The binder covers a face of beta strands and neighbouring loops on an MRH domain of the human cation-independent mannose-6-phosphate receptor. This surface mixes nonpolar side chains with polar and charged ones.

Target sequence: ELCSYTWEAVDTKNNVLYKINICGSVDIVQCGPSSAVCMHDLKTRTYHSVGDSVLRSATRSLLEFNTTVSCDQQGTNHRVQSSIAFLCGKTLGTPEFVTATECVHYFEWRTTAACKK

Starting minibinder, 92 residues: MAGKAEITLSDGREYVVFAWRDKENPNEYNLILRRKDDEDRRQAFYALEVDPETGEAELEFMGGSEGFDADDIVITPADVRRLLAVVEAALQ

Predicted structure:
Amino acid sequence: ELCSYTWEAVDTKNNVLYKINICGSVDIVQCGPSSAVCMHDLKTRTYHSVGDSVLRSATRSLLEFNTTVSCDQQGTNHRVQSSIAFLCGKTLGTPEFVTATECVHYFEWRTTAACKK
Amino acid sequence: MAGKAEITLSDGREYVVFAWRDKENPNEYNLILRRKDDEDRRQAFYALEVDPETGEAELEFMGGSEGFDADDIVITPADVRRLLAVVEAALQ
Repeated sequence: ELCSYTWEAVDTKNNVLYKINICGSVDIVQCGPSSAVCMHDLKTRTYHSVGDSVLRSATRSLLEFNTTVSCDQQGTNHRVQSSIAFLCGKTLGTPEFVTATECVHYFEWRTTAACKK
Repeated sequence: MAGKAEITLSDGREYVVFAWRDKENPNEYNLILRRKDDEDRRQAFYALEVDPETGEAELEFMGGSEGFDADDIVITPADVRRLLAVVEAALQ
């Protein structure tokens, strides 16, 4: 059910729009053919993939996406990543932006799909 | 709004804590802990619940990175109180 859509999340503080497809690629040319999390920075009018379609990790509570983009501050070989934390909710919900720090873009998603059966 | 803090738990290890208030439950925080020295940057996701009548806090392991287990980070009751203090300060 979550796989049926491309989802949107907004960082209103920094004026950034994210498109997210947890089961494939988003349909946005500027983020490339294999982007699951596509960042549109409205201030700079640029697009960046911050999560590739091939998952780094997938558990019931966390989806983690890697990229090949270096985040090379401080002399370490960090890559840009995205992470979605799932919480049990009353509706299908939508992913919501939490923060972007240490090269990782964090989202939370309160959804019925995360509830115990 | 999210907060970031650092803490050394009773296991002697240093962690980075990312925390935010739960958007539906005002007495809950959502936490992601990551060991500072973990080259794989694995994450552990917790819910921190505060009883509004007593002020007591409980920590629930929600899951984590693939292959990560509830026993991979040992968190004592004293650690939970310390986590709450650090989270409240970071979200001020």

All structures and outcomes here are computed predictions, untested by experiment. Each step alters the parent sequence, meaning the best design so far, and substitutions always belong to the binder.

Step 1. Binder K4, in strand 1, forms a salt bridge with target E102. Does K4E impair binding?

Prediction: Yes, binding is impaired, and K4 stays. The new glutamate lies near target E102, probably turning attraction into repulsion.

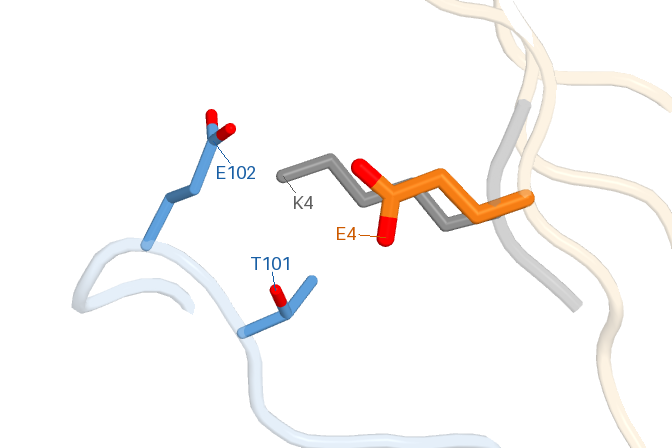
K4E near target T101 and E102, with the old side chain gray, the new one orange and target residues blue. Only one of the repeated predictions is pictured each time, with dashes for its possible hydrogen bonds; the text goes by what most predictions agree on, which may be fewer bonds.

Step 2. In the binder's loops, K23 pairs with target E96 and touches E108, while S65 hydrogen-bonds to target E64. Is binding preserved with K23V and S65W?

Prediction: No, it is greatly reduced, and both are dropped. The binder cannot be placed reliably, so contacts offer no explanation.

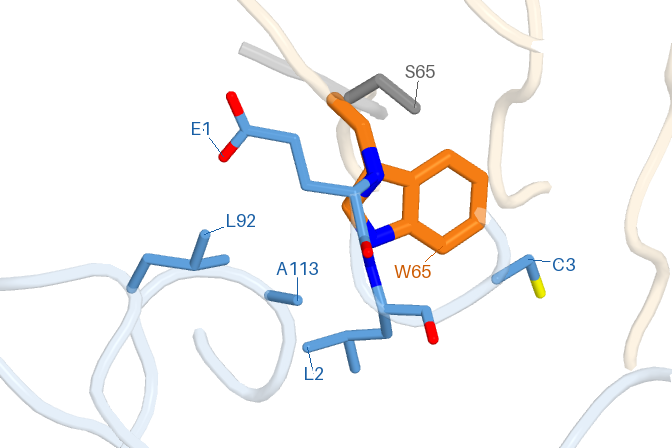
S65W near target E1, L2, C3, L92 and A113, with the old binder laid onto the new pose.

Step 3. Binder A2 rests on target V98 and T99, and binder V16 grazes target E102. Binder F45 covers target A85 and L87, and the binder's G64 backbone bonds to target T59. With A2H, V16K, F45H and G64A, would binding get stronger?

Prediction: No, it would weaken sharply, so the parent sequence stands. Binder K16 gains a salt bridge to target E102, but H45 shifts to target S61 and L62, and A64 loses the backbone bond. Uncovering the nonpolar patch may contribute, though no substitution is isolated.

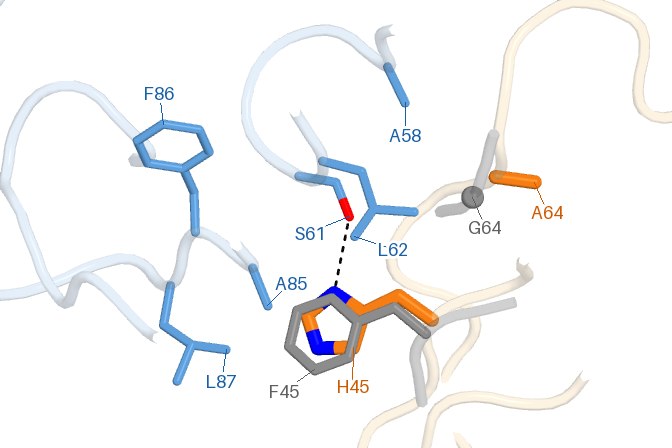
F45H and G64A near target A58, S61, L62, A85 and L87.

Step 4. In a binder loop, R41 hydrogen-bonds to target H78 and the E102 backbone, and Q43 to target E64, S83 and Y106. Do R41L and Q43H make a better binder?

Prediction: No, it is about the same, and the pair is set aside. L41 lies against target H78, C103 and V104, while H43 bonds to target E64 and S83. The added packing may offset the loss of salt bridges to target E102.

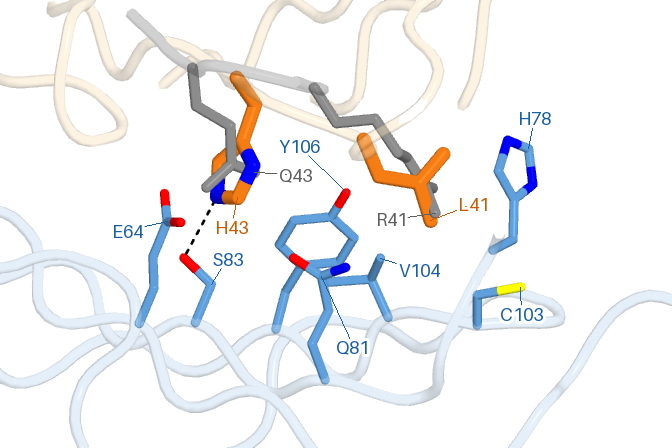
R41L and Q43H near target E64, H78, S83, V104 and Y106.

Step 5. Binder A2, in the opening loop, touches target V98 and T99. Does A2D impair binding?

Prediction: No, binding is left intact, though without a gain A2 stays. D2 still touches target T99, suggesting some tolerance here.

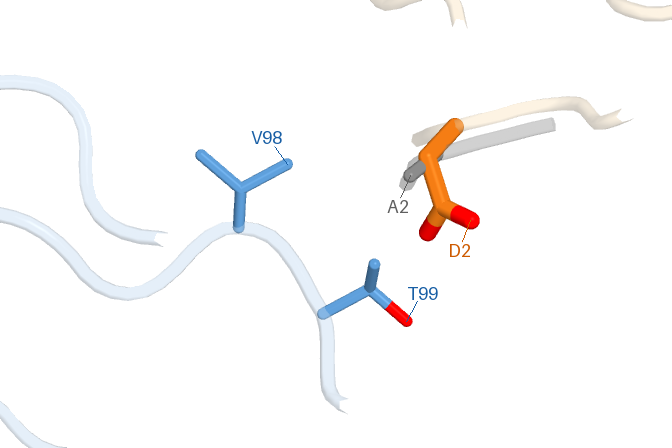
A2D near target V98 and T99.

Step 6. Binder G3 has no lasting contact, K4 pairs with target E102, F18 rests on target T101 and Y106, and Q43 bonds to target E64, S83 and Y106. Is binding preserved with G3A, K4T, F18N and Q43P?

Prediction: Probably not, and none is kept. N18 bonds to target Y106, but T4 loses the salt bridge, and P43 merely touches target L62 and E64. Proline cannot replace glutamine's hydrogen bonds, which is one possible cost.

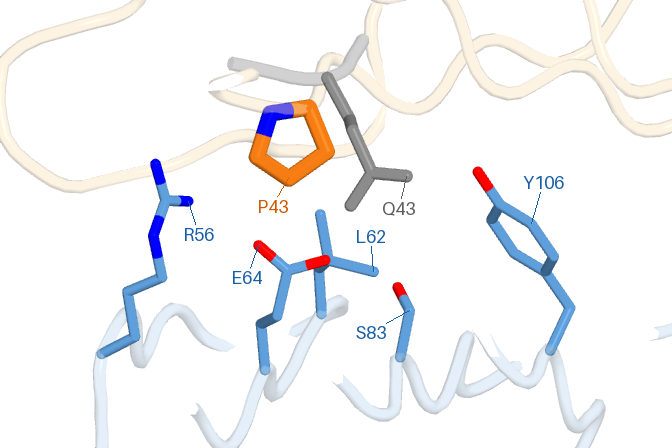
Q43P near target L62, E64, S83 and Y106.

Step 7. Binder F18 in strand 2 and I32 in strand 3 both touch target Y106, and F18 also meets target T101. With F18V and I32F, would binding get stronger?

Prediction: Yes, it would, and both enter the parent sequence. V18 still touches target Y106, while F32 spans target L62, A85 and Y106. Moving the aromatic ring to strand 3 seems to cover more nonpolar surface.

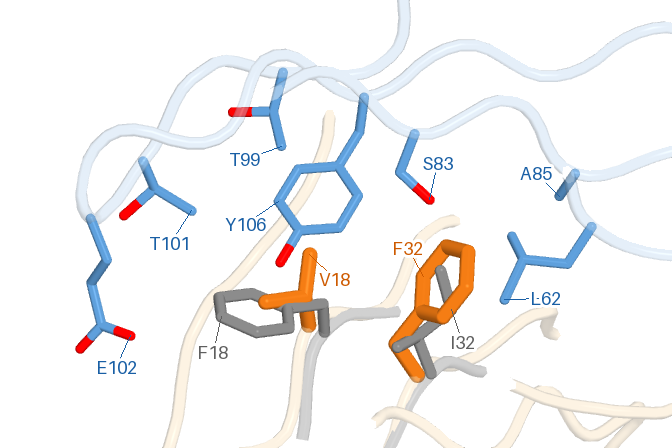
F18V and I32F near target L62, A85, T101 and Y106.

Step 8. Binder K4 pairs with target E102, D22 with target R110, and K23 with target E96 and E108. Binder R41 bonds to target R56, H78 and E102. Do K4I, D22N, K23D and R41E make a better binder?

Prediction: No, a much worse one, and all are discarded. I4 touches target T99, N22 bonds to target R110, and E41 adds bonds to target R79 and Q81. The salt bridges at binder positions 4, 22 and 23 vanish, plausibly a combined cost.

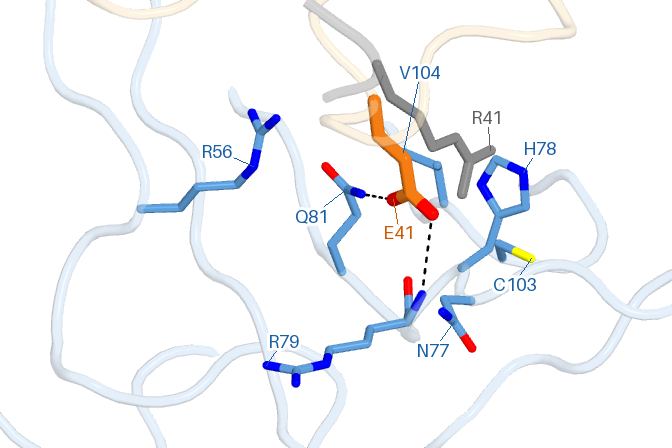
R41E near target R56, H78, R79 and Q81.

Step 9. Binder F32 covers target L62, A85 and Y106, whereas binder A19, I73 and V74 make no persistent contact. Do A19P, F32M, I73V and V74P impair binding?

Prediction: Yes, and the parent sequence is unchanged. M32 keeps target L62 and Y106 but loses A85, and salt bridges to target E102 disappear. Proline may also distort binder strand 2, but the cause is unresolved.

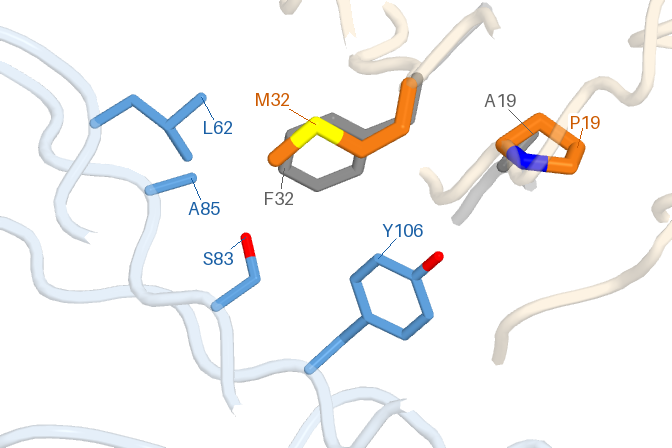
F32M and A19P, with target L62, S83, A85 and Y106.

Step 10. Binder R41 leans on target H78 and bonds to it, to target R56 and to the target's E102 backbone. Is binding preserved with R41L alone?

Prediction: Preserved and improved, so L41 is carried forward. It nestles against target H78 and Q81, keeping its backbone bond to target R56. Nonpolar packing apparently suits this spot, although the same substitution brings no net gain alongside Q43H in step 4.

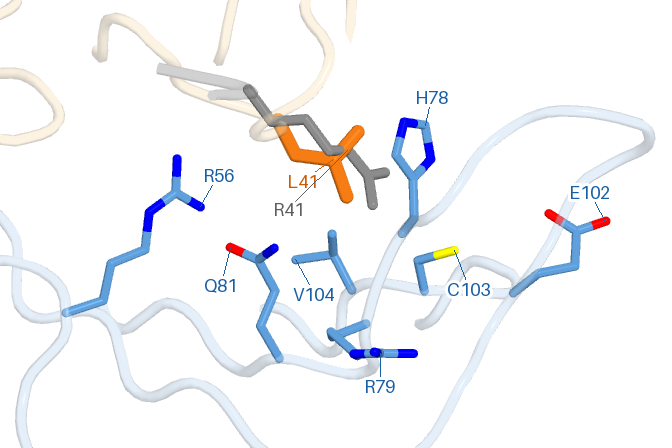
R41L near target R56, H78, Q81 and V104.

Step 11. Binder K4 now lacks a stable contact, while Q43 still bonds to target E64, S83 and Y106. With K4I and Q43H, would binding get stronger?

Prediction: Yes, it would, and both are kept. I4 reaches target T99, and H43 lies against target V104 and Y106, bonding to the latter. With the lysine's salt bridge already gone, extra packing probably comes at little cost, though either substitution could supply the gain.

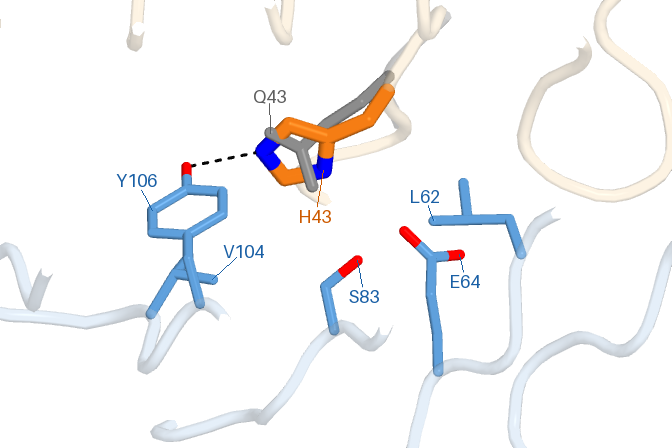
Q43H near target E64, S83, V104 and Y106.

Step 12. Binder F32 covers target L62, A85 and Y106, and binder A44 has no regular contact. In the binder, G63 grazes target S61, and E66 bonds through its backbone to target S57. Do F32M, A44L, G63E and E66P make a better binder?

Prediction: Yes, slightly, and all join the parent sequence. E63, in strand 5, bonds to target T59 and touches S61 and L62, while binder P66 also meets T59. These additions may outweigh M32 losing target A85. Binder L44 makes no steady contact.

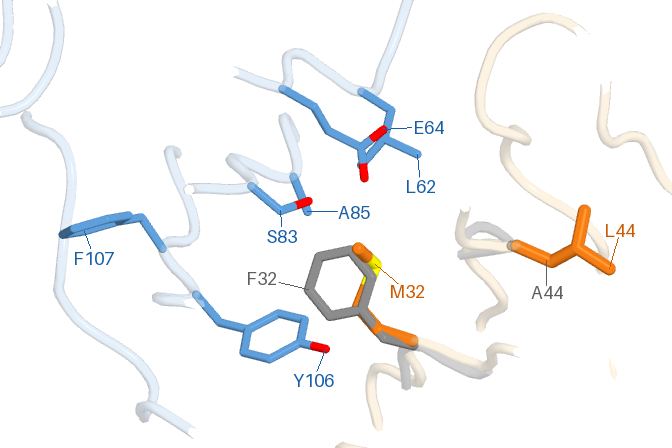
F32M and A44L, with target L62, E64, A85 and Y106.

Step 13. Binder loop residue E24 forms a salt bridge with target R110. Does E24R impair binding?

Prediction: Yes, binding is impaired, so E24 stays. R24 still touches target R110, and the adjacent positive charges probably repel.

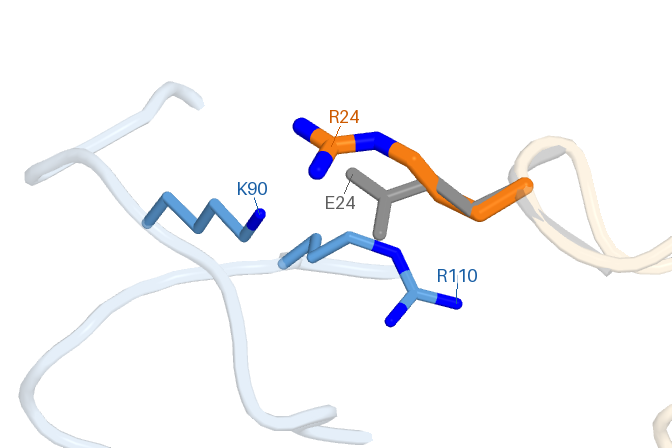
E24R near target K90 and R110.

Step 14. Binder W20, in strand 2, lies against target V98 and E108 and hydrogen-bonds to the latter. Binder P66 touches target T59. Is binding preserved with W20H and P66Y?

Prediction: No, it falls steeply, and neither is kept. No dependable binding arrangement emerges, so the loss cannot be traced to particular contacts.

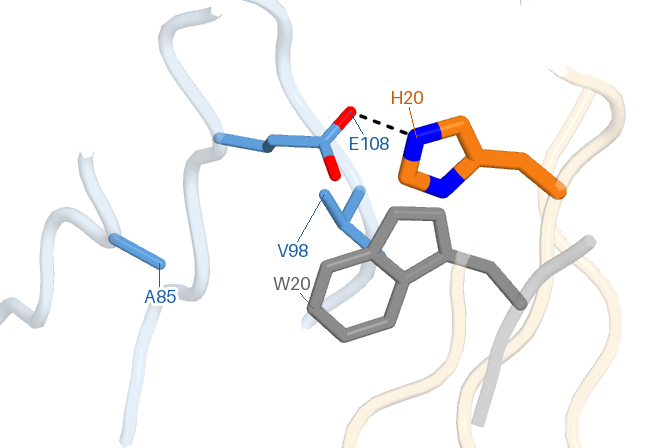
W20H near target A85, V98 and E108.

Step 15. Binder W20 contacts target V98 and E108, and binder D22 pairs with target R110. With W20Y and D22E, would binding get stronger?

Prediction: No, it would weaken greatly, and both are dropped. Y20 keeps the packing but loses the hydrogen bond to target E108. Binder E22 pairs with target R110, while binder E24 no longer does. Tryptophan's shape and ring NH, aspartate's shorter reach, or both may matter.

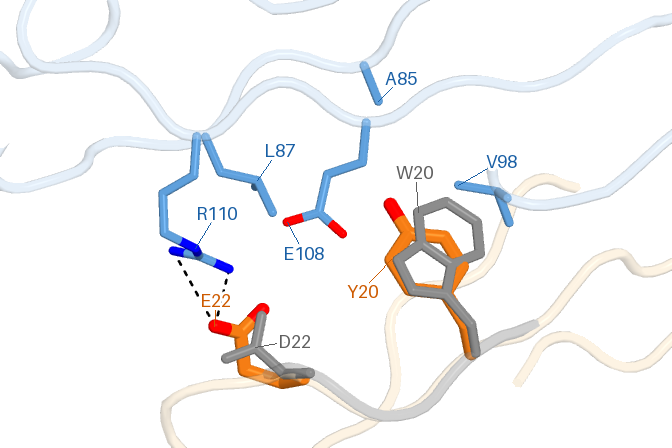
W20Y and D22E near target V98, E108 and R110.

The best design overall comes from step 12 and is predicted to bind far better than the start. It carries K4I, F18V, I32M, R41L, Q43H, A44L, G63E and E66P.

Final sequence: MAGIAEITLSDGREYVVVAWRDKENPNEYNLMLRRKDDEDLRHLFYALEVDPETGEAELEFMEGSPGFDADDIVITPADVRRLLAVVEAALQ

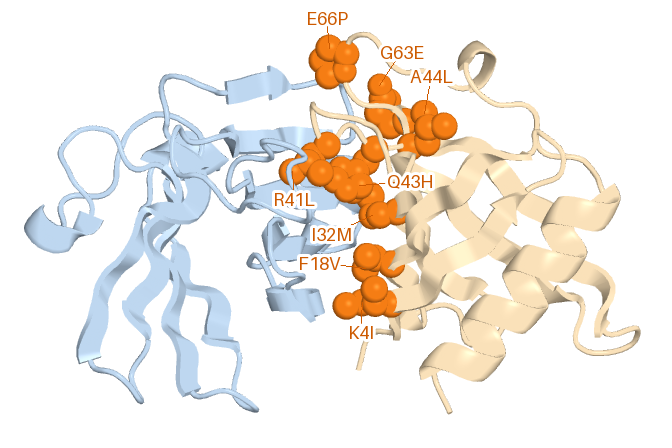
The final complex, with the target pale blue, the binder pale orange and side chains that differ from the start as orange spheres.

The predictions favor nonpolar cover across the target's strands: binder V18 and M32 on target Y106, binder F45 on target A85 and L87, and binder I4 on target T99 and T101. Binder position 41 favors leucine over arginine beside target H78 and Q81, the only gain isolated to one substitution.

Polar target groups favor partners that both pack and hydrogen-bond. The binder supplies W20 for target E108, H43 for target E64 and Y106, and E63 for target T59. Charges are best matched, with acidic binder D22 and E24 facing target R110 and basic binder K23 facing target E96.

The predictions disfavor like charges beside target E102 or R110. Less certainly, since the substitutions come in groups, they argue against replacing binder W20, K23 or F45, or placing proline at binder position 19 or 43.